Changing a nanobody against a Rhodopirellula DUF4430 protein

A phenylalanine on a helix stands out among the threonines and alanines of this site on the target, a DUF4430 domain-containing protein from Rhodopirellula. The binder is a nanobody, numbered sequentially along its chain rather than by an antibody scheme. All structures and shifts in binding here are computed, and none is confirmed by measurement.

Target: MIEDYAPTGEVTFDFVIDDETTKSYVVDNVAAGSTLETLMRNLSSPKMEIGGEGTTAFVNSIEGIATNATRGWTYTVDGEFATKGIGTMELNPPTKIVWKYTTFEEATAEKE

Starting nanobody: QVQLVESGGGLVQPGGSLRLSCVDSRSIADVFLLNWYRQAPGKERELVAALLVYGWPNYADSVKGRFTISRDNAKNTVYLQMRDLKPEDTAVYYCNLRRGRRSSDGPWGQGTQVTVSS

Each step makes a change to the working design, the best nanobody so far, and is compared with it.

1. The binder's W56, in CDR2, lies against target T67, T70, R71, G72, T103 and F104 and hydrogen-bonds to the N68 backbone. True or false: W56L leaves predicted binding about equal? Result: False; it is far weaker. No reliable pose emerges, probably because leucine lacks tryptophan's broad ring and hydrogen-bond donor.

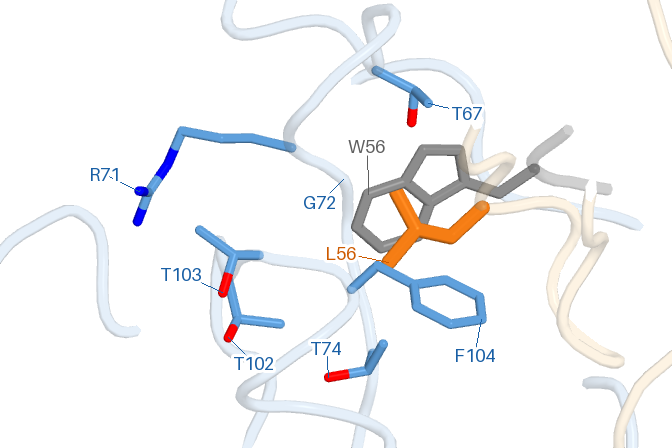
W56L near target T67, R71, G72 and F104, with the old side chain gray, the new one orange and target residues blue. In every panel, a dashed line is a polar contact in that particular model; some don't hold up in repeat predictions, and the text doesn't count them.

2. The binder's N58, in CDR2, hydrogen-bonds to the backbone of target A69 and touches F104. Is N58L predicted to bind more strongly, more weakly or as before? Result: About as before. Leucine keeps the F104 contact without the hydrogen bond, so that bond seems dispensable.

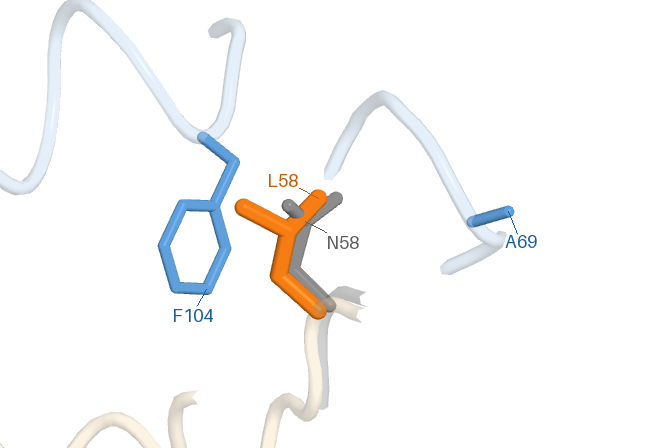
N58L beside target A69 and F104.

3. The binder's S103, in CDR3, only grazes target E110. What verdict would you give S103R? Result: Favourable; predicted binding goes up. Arginine rests against E110, plausibly helped by its length and opposite charge, though no salt bridge appears. S103R joins the working design.

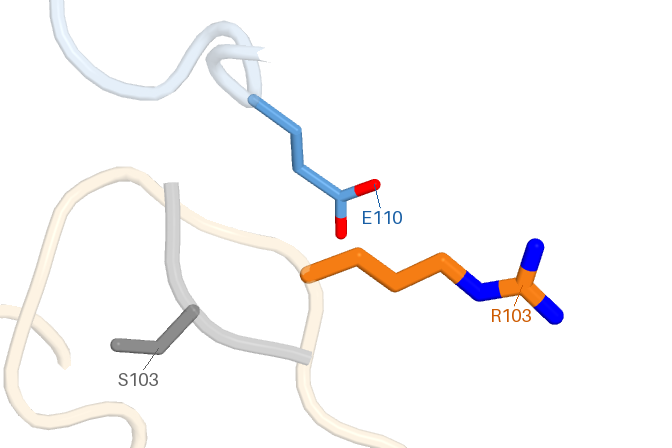
S103R beside target E110, with the old binder laid onto the new pose.

4. The binder's L34, in CDR1, has no lasting contact with the target. Does predicted binding survive L34M intact? Result: Yes, essentially intact. Methionine also stays clear of the target, which probably explains why this exchange of nonpolar side chains matters little.

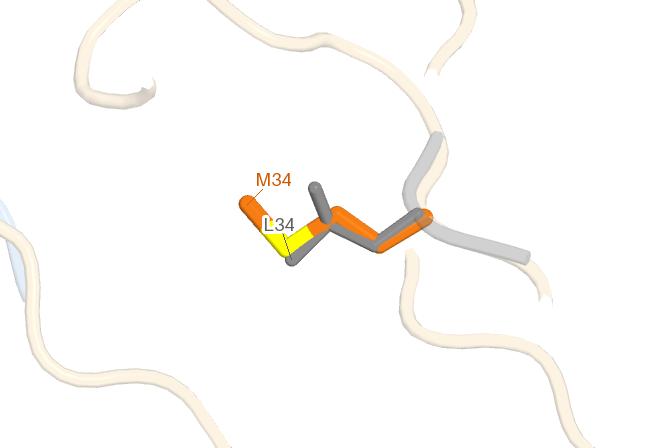
L34M, with no target residue close enough to draw.

5. The binder's F32, in CDR1, sits against target F81 and T83. What is F32Y likely to do to binding? Result: Next to nothing, by prediction. Tyrosine keeps both contacts and adds a hydrogen bond to the target's A107 backbone. The shared ring seems to be what counts.

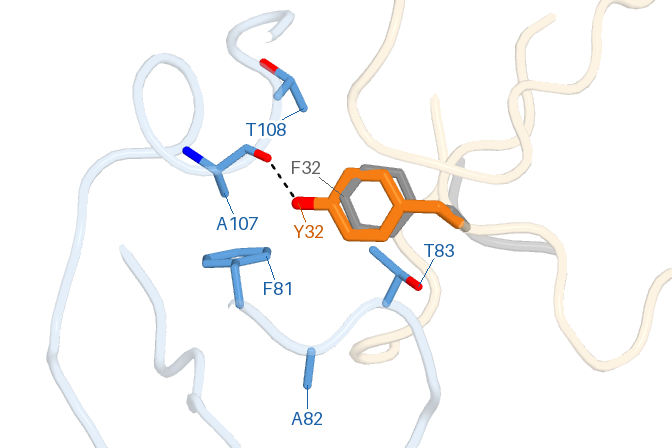
F32Y near target F81, T83 and A107.

6. The binder's N58 meets target F104 and bonds to the A69 backbone. True or false: N58D and the working design are predicted to bind about equally? Result: False; the variant binds worse. The bond goes, as does the contact between binder W56 and target T70. Leucine gave up the same bond harmlessly, so the likelier cost is a negative charge beside F104 and a backbone carbonyl.

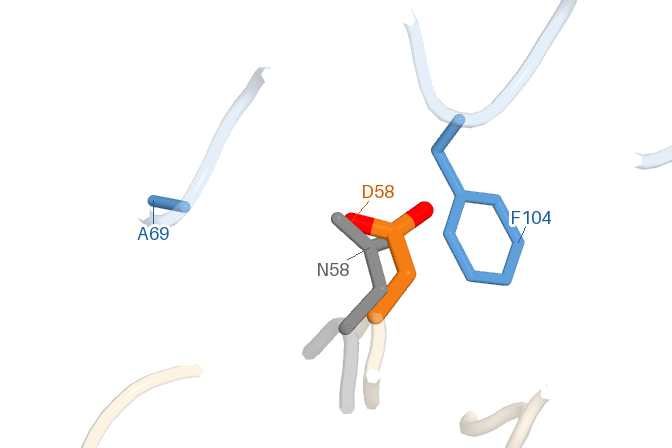
N58D beside target A69 and F104.

7. The binder's R98, in CDR3, hydrogen-bonds to the backbone of target T108 and forms a salt bridge with E110. Where does R98D belong: stronger, weaker or unchanged? Result: Predicted binding is about unchanged, although aspartate holds no steady contact with the target. Binder R101 gains a hydrogen bond to the target's E106 backbone, but the contacts do not fully explain this tolerance.

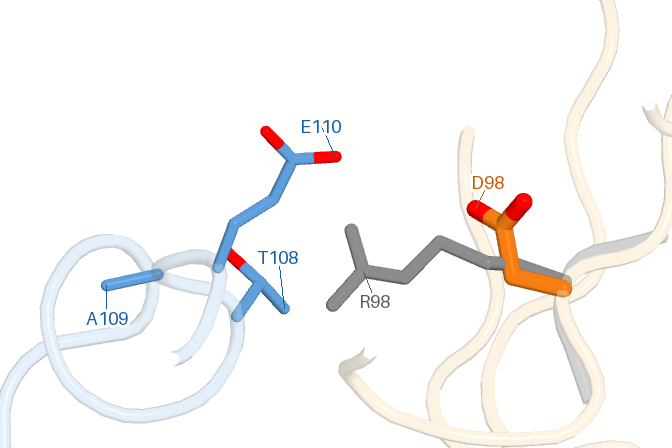
R98D near target T108, A109 and E110.

8. The binder's L33, in CDR1, leans on target T108. What is the verdict on L33S? Result: Unfavourable; predicted binding goes down. Serine loses steady touch with the target, and binder A50 parts from target F104. A small polar side chain probably leaves this face of the helix poorly covered.

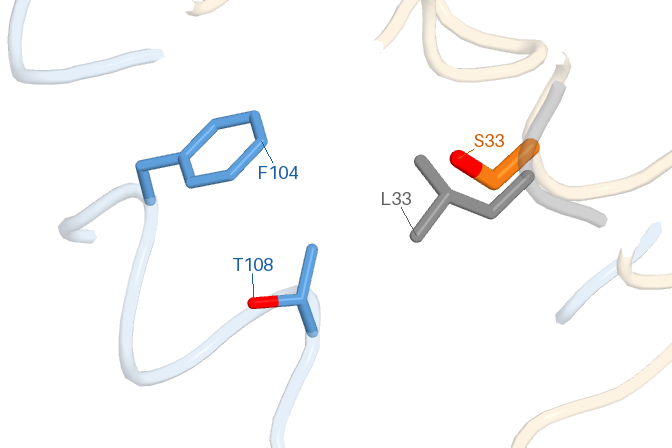
L33S near target F104 and T108.

9. With the binder's L33 again resting on target T108, does predicted binding come through L33N intact? Result: No, it weakens. Asparagine hardly reaches T108. It is close to leucine in size, which suggests that nonpolar character matters here as well as bulk.

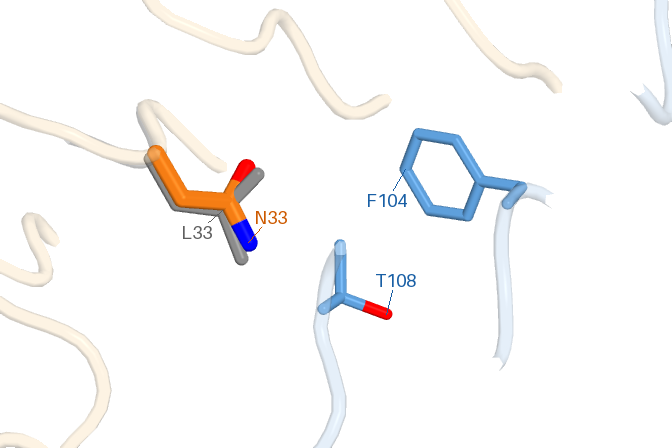
L33N near target F104 and T108.

10. The binder's Y54, in CDR2, contacts target W73, T74, Y75 and F81 and hydrogen-bonds to the A82 backbone. What is Y54D expected to do to binding? Result: Diminish it. Aspartate only brushes the target, the hydrogen bond disappears, and binder F32 leaves target F81. A short, charged side chain seems a poor substitute for a ring in this aromatic patch.

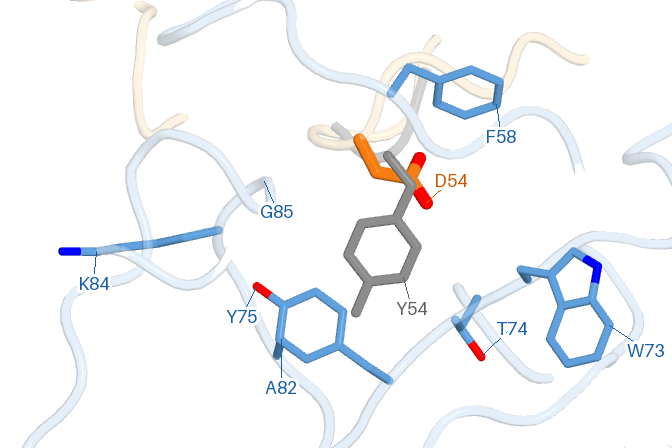
Y54D among target W73, T74, Y75 and A82.

11. In the working design, now carrying S103R, binder W56 still spans target T67, T70 to G72, T103 and F104 and bonds to the N68 backbone. True or false: W56L leaves predicted binding about equal in this setting? Result: False; it is far weaker again. No dependable pose is found, so the added arginine apparently cannot make up for the tryptophan.

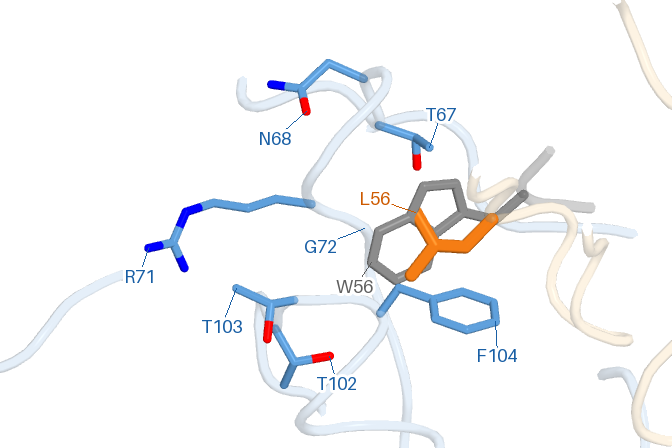
W56L near target T67, N68, R71 and F104.

12. The binder's F32 lies on target F81 and T83. Would you sort F32N as stronger, weaker or unchanged? Result: A weaker binder, by prediction. Asparagine keeps T83 but loses F81, and binder Y54 loses its bond to the target's A82 backbone. Since tyrosine is tolerated, contact between aromatic rings probably matters here.

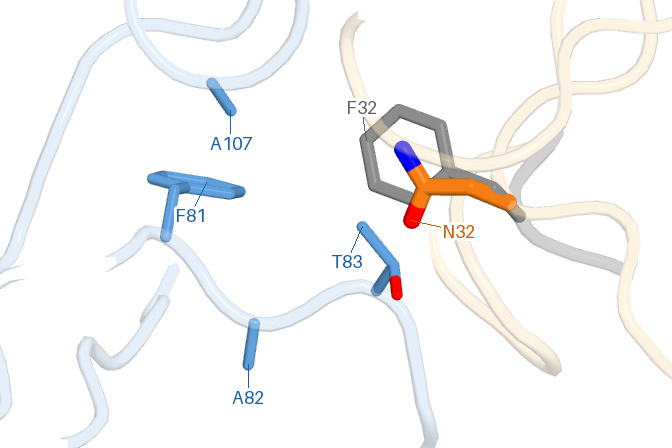
F32N near target F81, A82 and T83.

13. The binder's W56 reaches from the target's T67 to T70 loop across to F104. What verdict would you give W56Y? Result: Unfavourable; predicted binding falls. Tyrosine retains target T67, R71, G72 and F104 but loses T70, T103 and the N68 hydrogen bond. Its smaller ring seems to do only part of tryptophan's job.

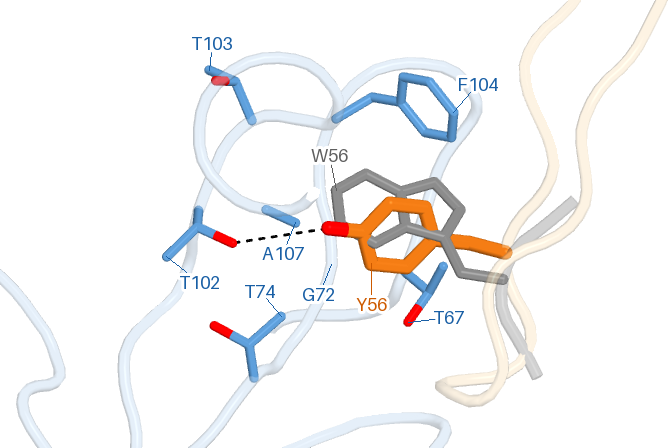
W56Y near target T67, G72, T103 and F104.

14. Given the hold of binder W56 on target R71, G72, F104 and their neighbours, does predicted binding survive W56S intact? Result: No, it weakens greatly. As with leucine, no trustworthy pose results. Serine can donate a hydrogen bond, but presumably offers far too little reach and surface.

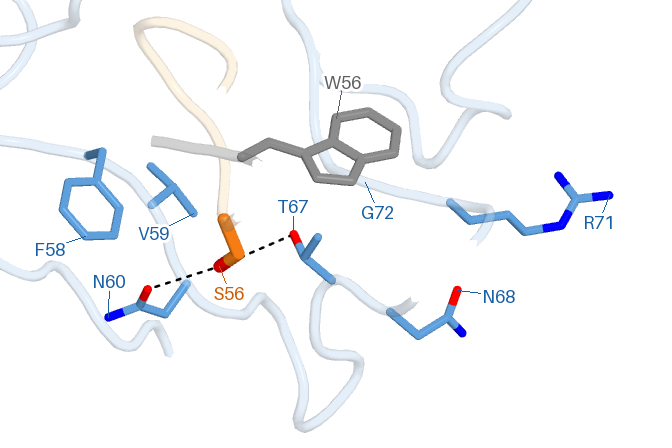
W56S near target T67, N68, R71 and G72.

15. The binder's L33 contacts target T108. What is L33Y likely to do to binding? Result: Very little, by prediction. Tyrosine touches both F104 and T108, while binder R98 loses its bond to the T108 backbone. The ring appears to supply the nonpolar surface that serine and asparagine lack.

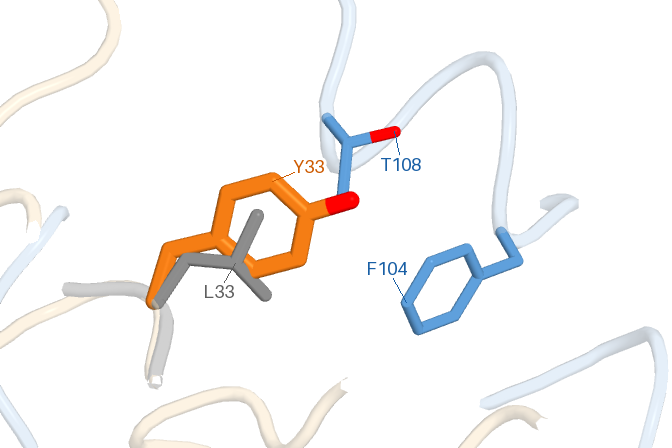
L33Y beside target F104 and T108.

16. The binder's L52, in CDR2, lightly touches target F104, A107 and T108. True or false: L52F is predicted to bind about as well as the working design? Result: False; it binds worse. Phenylalanine presses on those residues and on target T74, while binder A50 loses F104. Crowding is possible, but the contacts alone do not explain the drop.

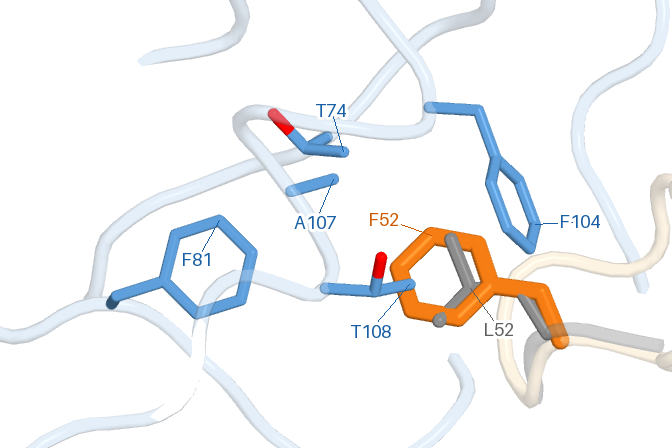
L52F among target T74, F104, A107 and T108.

17. The binder's L33 rests on target T108. Which bin suits L33I: stronger, weaker or unchanged? Result: A stronger binder, by prediction, so L33I joins the working design. Isoleucine keeps T108, and binder L52, V53 and Y54 gain contacts with target T108, G85 and Y75, respectively. These also appear with L33Y, so they cannot by themselves explain the gain. Branching closer to the backbone may simply fit better.

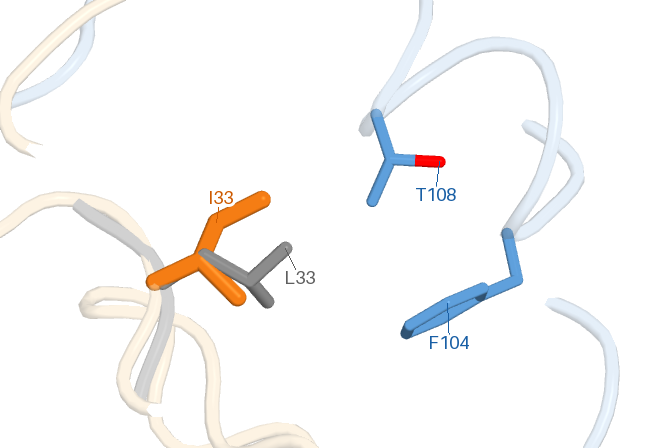
L33I beside target F104 and T108.

The best design overall carries S103R and L33I. It is predicted to bind far better than the starting nanobody, and its modelled interface is moderately confident.

Final nanobody: QVQLVESGGGLVQPGGSLRLSCVDSRSIADVFILNWYRQAPGKERELVAALLVYGWPNYADSVKGRFTISRDNAKNTVYLQMRDLKPEDTAVYYCNLRRGRRRSDGPWGQGTQVTVSS

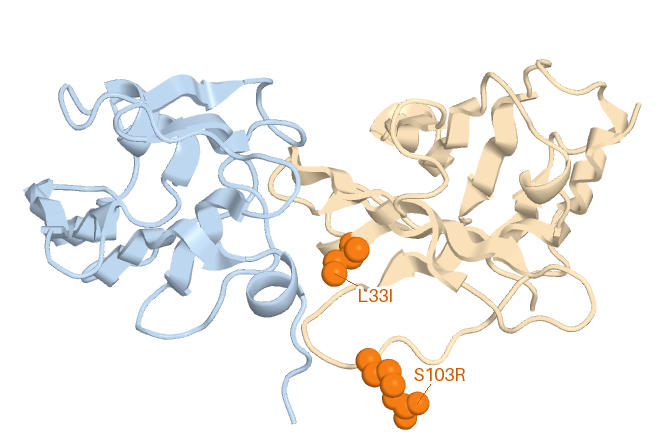
The final complex, with the target pale blue, the binder pale orange and side chains that differ from the start as orange spheres.

What does this target want from a binder? Above all, the predictions favour tryptophan at binder position 56, lying between the target's T67 to G72 stretch and F104 and bonding to the N68 backbone. They also favour aromatic rings around target F81: tyrosine at binder position 54, and phenylalanine or tyrosine at 32. Against target T108, binder position 33 needs nonpolar bulk, with isoleucine the best of those tried. Arginine at binder position 103 suits target E110.

On the binder, the predictions argue against replacing W56, against small polar residues at 32 or 33, against aspartate at 54 or 58, and against enlarging L52 to phenylalanine. L34M, N58L and R98D make little difference, a reminder that a modelled hydrogen bond or salt bridge need not add to predicted binding.